Q: A tryptophan in a loop of the target, a DUF1064 domain-containing protein, has binder side chains gathered all around it. How is the interface built, given these sequences?

Target: MRANTLLALGRLKPGQMNKTETAYRDHLRALKAAGEVLDFRFEAITLKLAQDLRYTPDFFVLKPDGSIEFHEVKGSRAIFRDDAKAKCKMCAQLNQWATLIVVYPRRKKDGGGWEYETFEPSNLW

Starting binder: EISKKEAEELLKKLKKKLEPIARYWMKYIKDVREEAKKKGEEAAERAEQRAYETLREILKKYPELIN

A model of the two together, with the target as the first chain:
């Protein structure tokens, strides 16, 4: 595999959203209406992380300053397992032209909303 | 200001490296132009130009995507 040639794959059919992803899509929709997000797409991009290892972030998000973000939605921190964390870390390291953000819903007792965790690439040198 | 020809060349280069992202940008540019066209052709051209400029700024920041 040539790294420069195979950075990402397009998706022909996105999957169905679960309830948490649907709520986040509605949140992104509100942010777009407010001008805080220029555009977003559900499961639009599959990223190759290694031979036979792929990762499709839940949302591609374009910010007003031109920044590209990928948002991965999880129902809780307890559901975010080690293999998914490894893919997110690899994704953030390999795709430094974008920012990988994991998103958790806040509990209704705290007024709802969303909690964000950014996966930063390591500077190995 | 970036010309349509320059933007198309950038998208062609981006397509070679990141086809899904280039395809996304082509659709995004078309969509913002069509929405703005409801207010007239001048608004459509301005919206398209802003989208071209946004693309160029990203590619200046990450030249590896087109080199």
């Amino acid at each position: 595999m040539r790294a420069n040639t195979l950075l990402a794959l397009g998706r022909l059919k996105p999957g169905q959203m679960n309830k948490t992803e649907t709520a986040y899509r509605d949140h992104l929709r509100a942010l777009k209406a407010a001008g805080e997000v220029l555009d977003f797409r559900f499961e639009a991009i599959t990223l190759k992380l290694a031979q036979d290892l792929r990762y499709t972030p839940d949302f591609f998000v374009l910010k007003p300053d031109g920044s590209i973000e990928f948002h991965e939605v999880k129902g809780s921190r307890a559901i975010f397992r080690d293999d998914a964390k490894a893919k997110c870390k690899m994704c953030a390291q390999l795709n430094q032209w974008a920012t990988l953000i994991v998103v958790y819903p806040r509990r209704k007792k705290d007024g709802g909303g969303w909690e964000y965790e950014t996966f930063e690439p390591s500077n190995l040198w | 200001e970036i010309s349509k020809k320059e933007a198309e060349e950038l998208l062609k280069k981006l397509k070679k490296k990141l086809e899904p992202i280039a395809r996304y940008w082509m659709k995004y540019i078309k969509d913002v132009r069509e929405e703005a066209k409801k207010k007239g052709e001048e608004a459509a051209e301005r919206a398209e130009q802003r989208a071209y400029e946004t693309l160029r700024e990203i590619l200046k920041k990450y030249p590896e995507l087109i080199n």

A: That residue is Trp97, and the binder's Leu18, Ile21, Tyr62 and Leu65 lie against it. The binder's second helix crosses the target's Ile45 and strands bearing the nonpolar Phe60 and Leu62 and the charged Asp39 and Arg41. Its third helix meets the target's Gly66 and Ile68. All structures and binding outcomes here are computed, with no experiment behind them.

Q: What happens to predicted affinity when the binder has methionine in place of Tyr28 and glutamine in place of Asn67?

A: It falls. Tyr28, in the second helix, rests on the target's Asp39 and Leu62, while Asn67 has no lasting contact. This candidate cannot be placed reliably on the target. Losing the tyrosine is the likelier cause, but the edits are not separated.

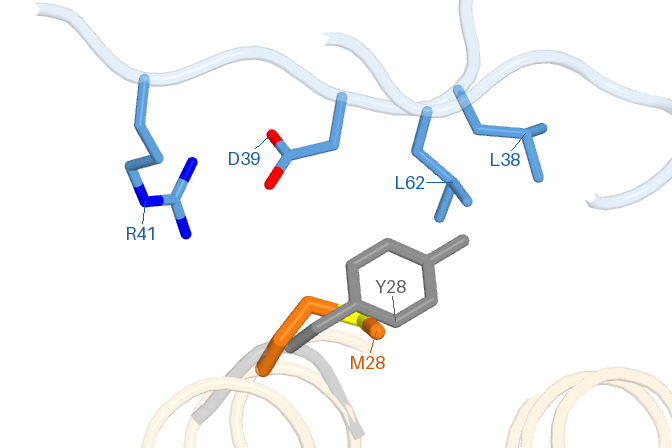
Methionine in place of binder Tyr28, overlaid on the parent's pose near target Asp39 and Leu62, with the old side chain gray, the new one orange and target residues blue. Dashes in these pictures mark polar contacts in a single prediction; some don't hold up in repeat predictions, and the text doesn't count them.

Q: Does arginine in place of Tyr28 weaken predicted binding?

A: Yes, it does. The ring's contacts with the target's Asp39 and Leu62 give way to an uncertain pose. Arginine could in principle pair with the aspartate, but its charge may sit poorly near the target's Leu62 and Arg41.

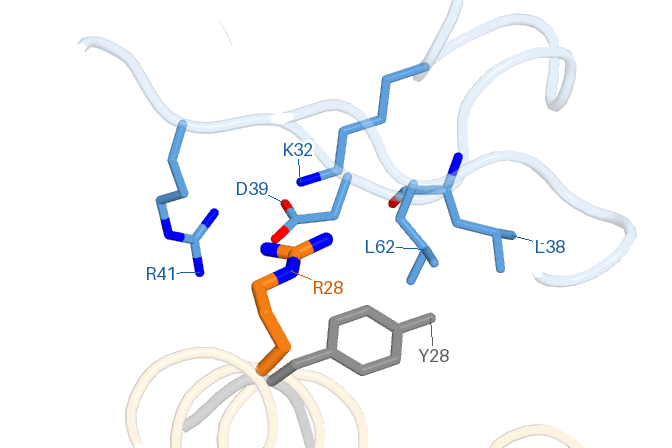
Arginine in place of binder Tyr28, overlaid on the parent's pose near target Asp39, Arg41 and Leu62.

Q: Would the binder be expected to bind better or worse with valine in place of Pro20 and tryptophan in place of Ile21?

A: Worse, by the prediction. In the parent's second helix, Pro20 touches the target's Ala8, Leu9, Gly10 and Ile45, and Ile21 sits among the target's Ile45, Phe60 and Trp97. No convincing complex emerges for the candidate. Tryptophan may be too bulky, or proline may help shape the start of the helix.

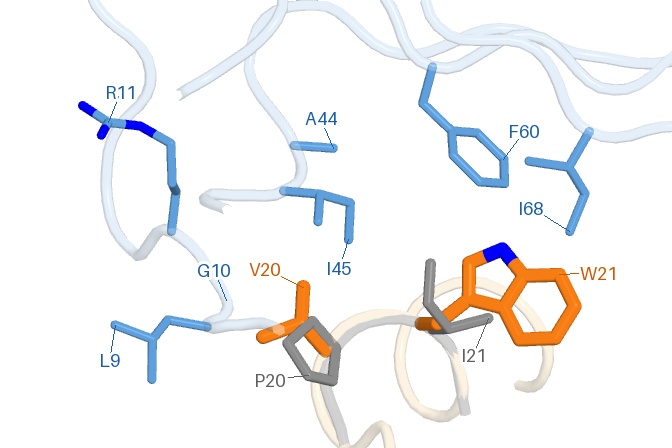
Valine in place of binder Pro20 and tryptophan in place of Ile21, overlaid on the parent's pose near target Leu9, Ile45 and Phe60.

Q: How does modelled affinity respond to histidine in place of Tyr62?

A: It rises, and this candidate becomes the parent. From a binder loop, tyrosine touches the target's Gln96 and Trp97, whereas histidine keeps only Trp97. The smaller ring may fit more comfortably, though the contacts alone do not explain the gain.

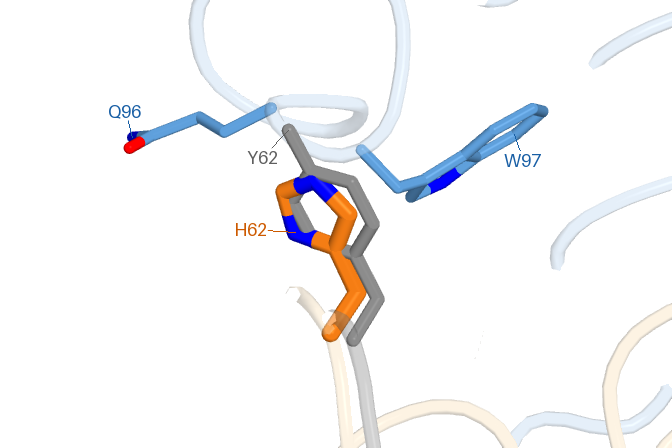
Histidine in place of binder Tyr62, with target Gln96 and Trp97.

Q: Is phenylalanine in place of Tyr28 predicted to weaken binding?

A: Yes, it is. Phenylalanine keeps the contacts with the target's Asp39 and Leu62 and even adds Leu38. It lacks only tyrosine's hydroxyl, so perhaps a ring beside the charged Asp39 does better with a polar tip.

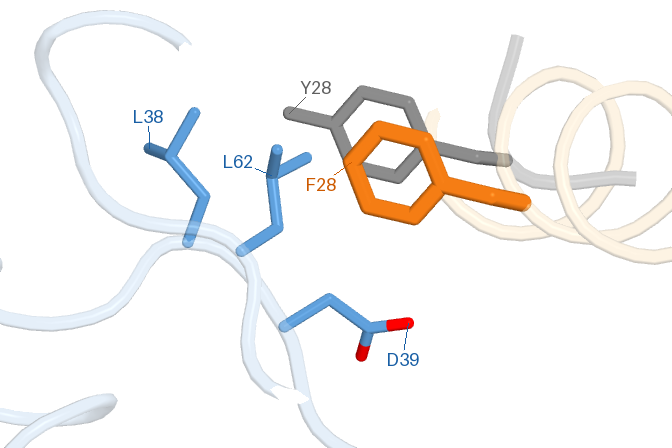
Phenylalanine in place of binder Tyr28, with target Leu38, Asp39 and Leu62.

Q: Is computed binding better or worse with glutamate in place of Lys17?

A: Much worse. Lys17, in the first helix, only grazes the target's Thr5, Leu6 and Leu7, yet with glutamate the binder has no dependable placement. Such light contact does not account for the loss; reversing the charge might disturb the binder's own helix.

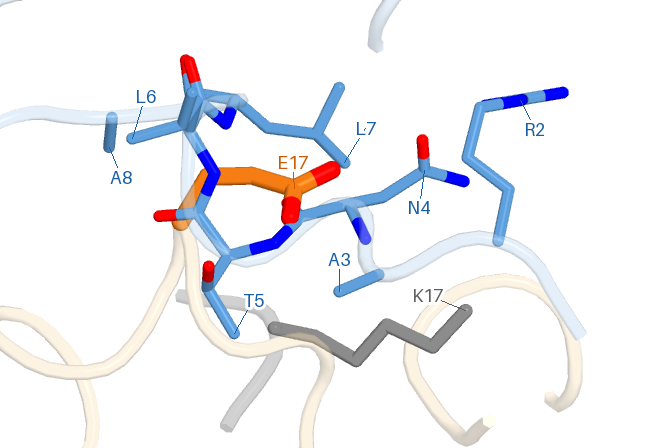
Glutamate in place of binder Lys17, overlaid on the parent's pose near target Thr5, Leu6 and Leu7.

Q: What does phenylalanine in place of Ile21 do to predicted affinity?

A: It rises sharply, and the edit joins His62 in the parent. Phenylalanine keeps isoleucine's contacts with the target's Ile45, Phe60 and Trp97 and also reaches Ile68. The larger, flat side chain probably fills this hydrophobic patch more completely.

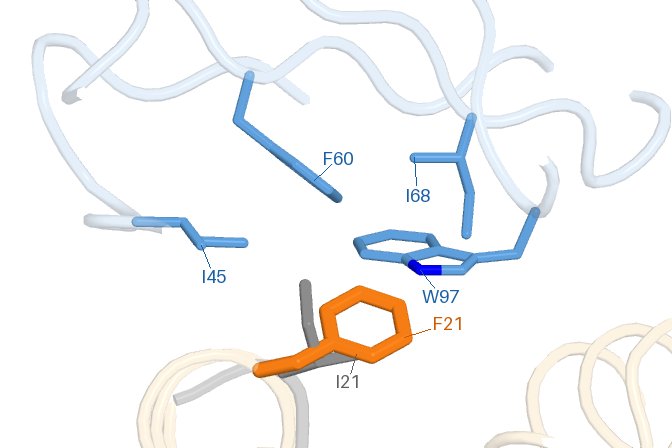
Phenylalanine in place of binder Ile21, with target Ile45, Phe60, Ile68 and Trp97.

Q: Does leucine in place of Tyr28 weaken modelled binding?

A: Yes, severely. Tyrosine spans the target's Asp39 and Leu62, but leucine touches only Asp39. Hydrophobicity alone seems insufficient, since the short, branched side chain is left against a charged residue without its nonpolar partner.

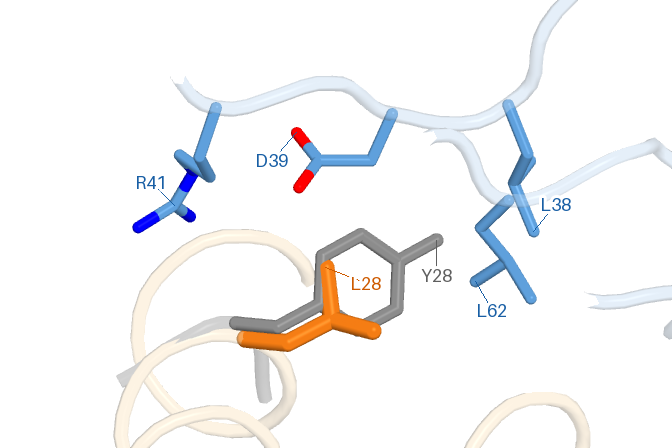
Leucine in place of binder Tyr28, with target Leu38, Asp39, Arg41 and Leu62.

Q: Would glutamate in place of His62 make predicted binding better or worse?

A: Far worse. In the current parent, His62 both leans on the target's Trp97 and hydrogen bonds to its backbone. Glutamate stays in contact but loses the bond, plausibly because a carboxylate cannot donate one as histidine can.

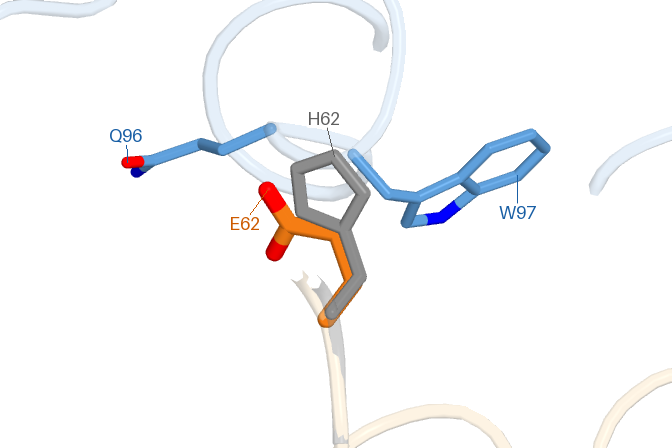
Glutamate in place of binder His62, with target Gln96 and Trp97.

Q: What happens to computed affinity with glutamate in place of Tyr28?

A: It drops steeply. Where tyrosine lies against the target's Asp39 and Leu62, glutamate yields no trustworthy arrangement. A negative charge would probably repel the aspartate and offer the leucine little.

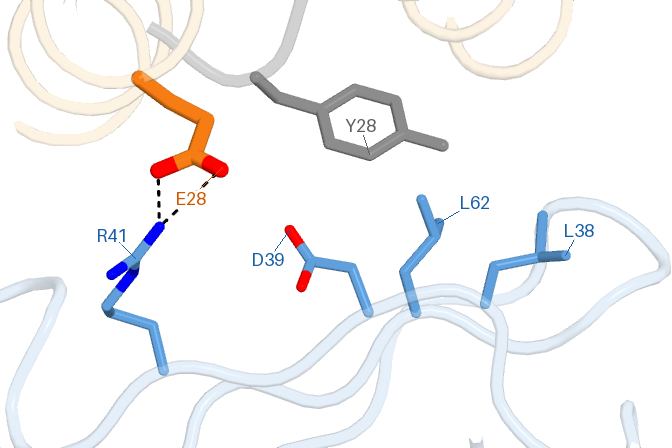
Glutamate in place of binder Tyr28, with target Leu38, Asp39, Arg41 and Leu62.

Q: Do leucine in place of Phe21 and tryptophan in place of Ile58 together weaken predicted binding?

A: No, they strengthen it, and both pass into the parent. Leu21 holds the target's Ile45, Phe60 and Trp97 but lets go of Ile68. On the third helix, Trp58 keeps isoleucine's contact with the target's Ile68 and trades Gly66 for Trp97. One side chain may grow into room the other vacates, though neither edit can be credited alone.

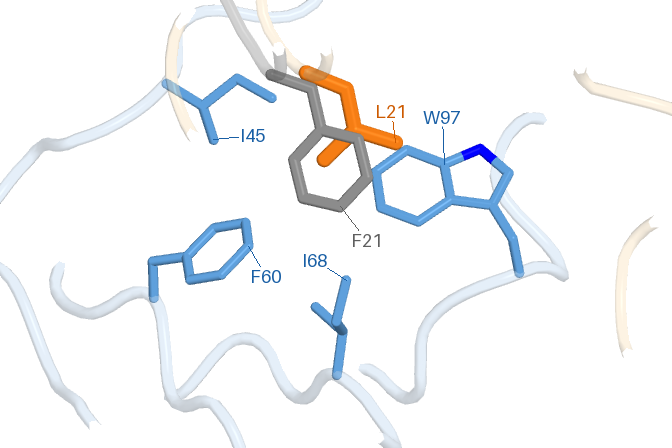
Leucine in place of binder Phe21, with target Ile45, Phe60, Ile68 and Trp97.

Q: Is the binder expected to do better or worse with arginine in place of Leu21?

A: Much worse, in the prediction. Leucine nestles among the target's Ile45, Phe60 and Trp97, and with arginine the binder finds no settled position. Burying a charge among those nonpolar side chains is likely to be costly.

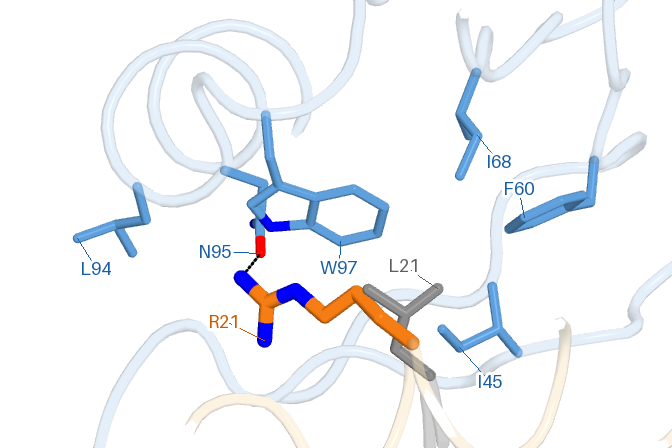
Arginine in place of binder Leu21, with target Ile45, Phe60, Ile68 and Trp97.

Q: Where does modelled affinity go with histidine in place of Trp58?

A: Up, making this candidate the parent. Histidine retains the contacts with the target's Ile68 and Trp97, touches Gly66 and hydrogen bonds to that glycine's backbone. Elsewhere, binder Trp25 gains target Ile68, binder Thr54 gains target Leu62, and binder His62 regains its bond to the Trp97 backbone, while binder Leu21 loses target Ile45. The compact polar ring may let the whole interface settle differently.

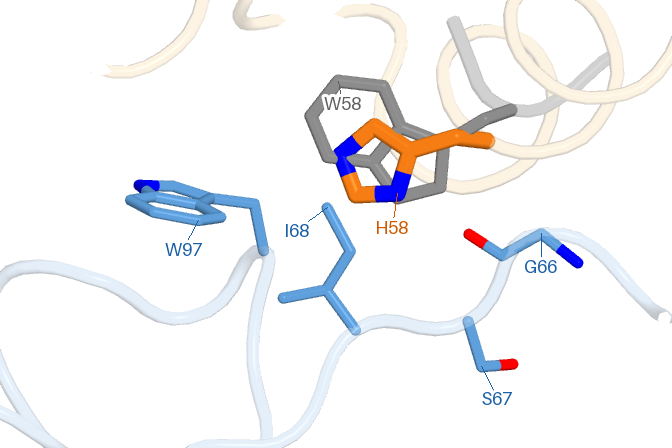
Histidine in place of binder Trp58, with target Gly66, Ser67, Ile68 and Trp97.

Q: Does tyrosine in place of Lys27 weaken computed binding?

A: No, it looks unaffected, and the parent keeps lysine. Lys27, on the second helix, sits near the target's likewise positive Arg41, which tyrosine merely brushes. Removing that apparent repulsion brings no clear benefit, so it is probably mild.

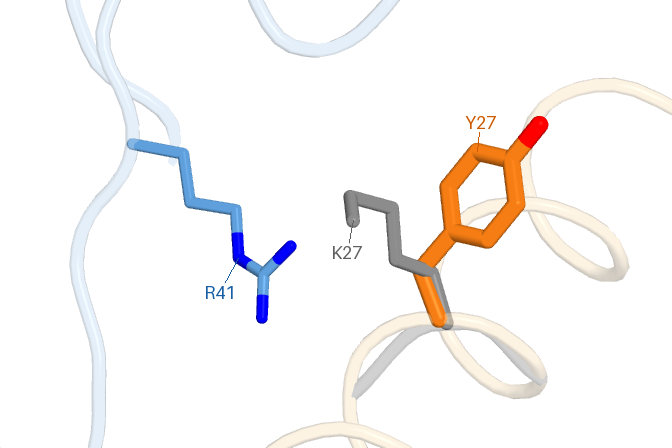
Tyrosine in place of binder Lys27, with target Arg41.

Q: Would predicted binding be better or worse with isoleucine in place of Glu64?

A: Neither, it should be similar, and the edit is not kept. Glu64, in a binder loop, only skims the target's Trp97, and isoleucine makes no consistent contact. The position seems peripheral.

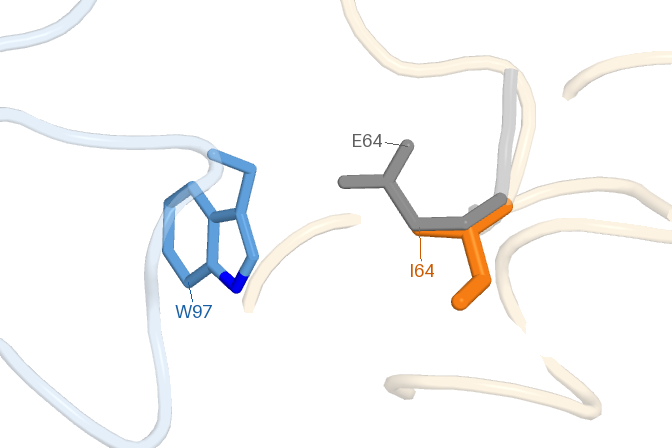
Isoleucine in place of binder Glu64, with target Trp97.

Q: What happens to expected affinity when this parent takes methionine in place of Tyr28 on its own?

A: It holds steady, and tyrosine stays. Methionine keeps the target's Asp39 and exchanges Leu62 for Arg41, while binder Trp25 loses target Ile68. A flexible, uncharged chain may adapt where leucine cannot. The earlier methionine candidate has a different parent and a second edit, either of which could explain its poorer showing.

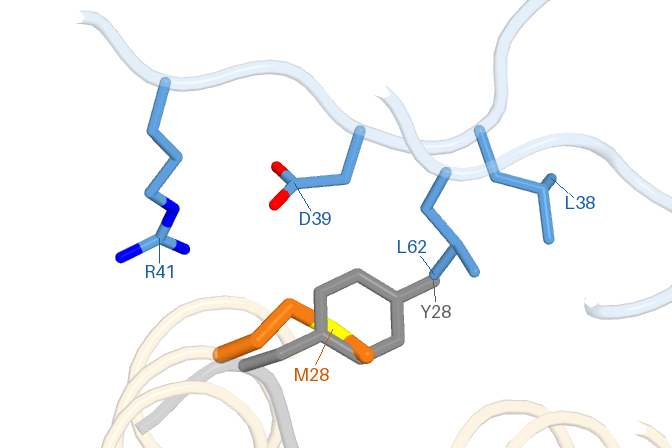
Methionine in place of binder Tyr28, with target Leu38, Asp39, Arg41 and Leu62.

Q: Does alanine in place of Glu57 weaken modelled binding?

A: No, it looks much the same, and the parent is unchanged. Either side chain at this third-helix position hardly reaches the target's Asp65. Binder Lys61 picks up a hydrogen bond to target Ser67, without evident benefit.

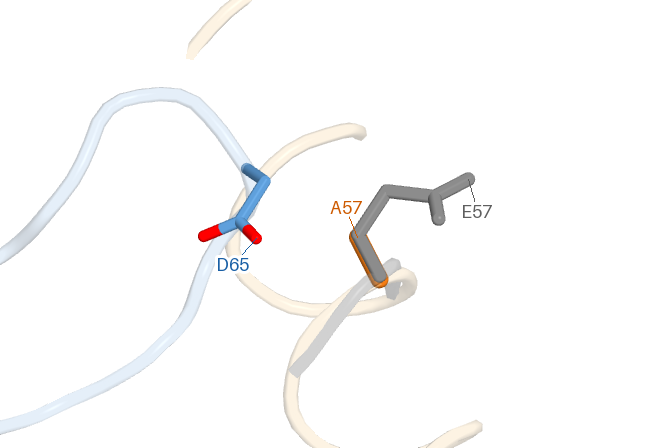
Alanine in place of binder Glu57, with target Asp65.

Q: Is predicted binding better or worse with aspartate in place of Tyr28 and aspartate in place of Thr54?

A: Far worse. Tyr28 covers the target's Asp39 and Leu62, and Thr54, on the third helix, meets its Leu38 and Leu62. The candidate has no credible bound pose. Short acidic side chains probably suit neither the leucines nor Asp39, though the blame cannot be divided between the edits.

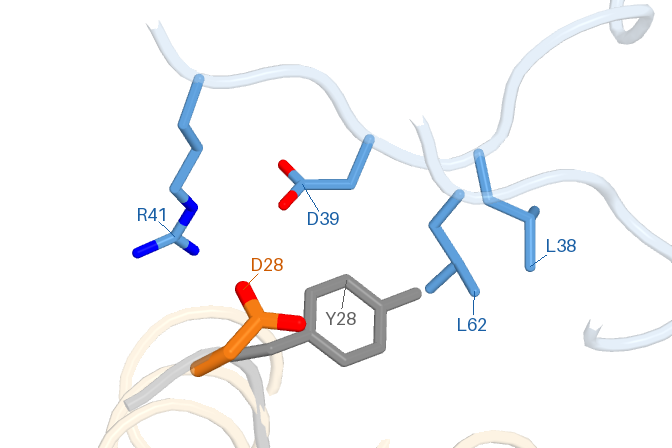
Aspartate in place of binder Tyr28, overlaid on the parent's pose near target Leu38, Asp39 and Leu62.

Q: Which candidate ranks highest overall?

A: The one with leucine in place of Ile21, histidine in place of Ile58 and histidine in place of Tyr62. It is predicted to bind far better than the starting binder, and its interface is modelled with confidence.

Its sequence is: EISKKEAEELLKKLKKKLEPLARYWMKYIKDVREEAKKKGEEAAERAEQRAYETLREHLKKHPELIN

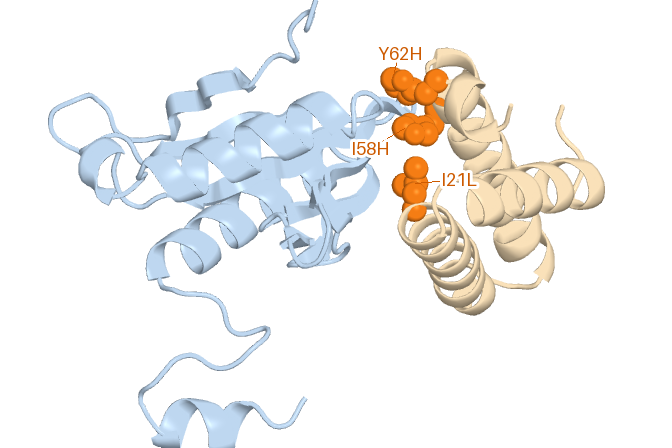
The whole final complex, with the target pale blue, the binder pale orange and the side chains that differ from the start as orange spheres.

Q: What does this target want from a binder?

A: The predictions favor a hydrophobic center bordered by hydrogen bonds to the target's backbone. Binder position 21 needs a nonpolar side chain against the target's Phe60 and Trp97: phenylalanine does well alongside Ile58, and leucine alongside a ring at 58. Histidine is favored at 58 and 62, where it lies against Trp97 and bonds to the backbone of the target's Gly66 and Trp97, respectively. At binder position 28, tyrosine over the target's Asp39 and Leu62 is the steadiest choice, matched only by methionine in one setting.

Other binder residues support the modelled interface without being varied alone. Leu18 and Leu65 flank the target's Trp97, Trp25 and Thr54 cover its Leu62, Tyr24 hydrogen bonds to its Asp39, and Asp31 forms a salt bridge with its Arg41. Binder positions 27, 57 and 64 tolerate the edits tried. The predictions argue against arginine at 21, against charged residues, leucine or phenylalanine at 28, and against glutamate at 17 or 62.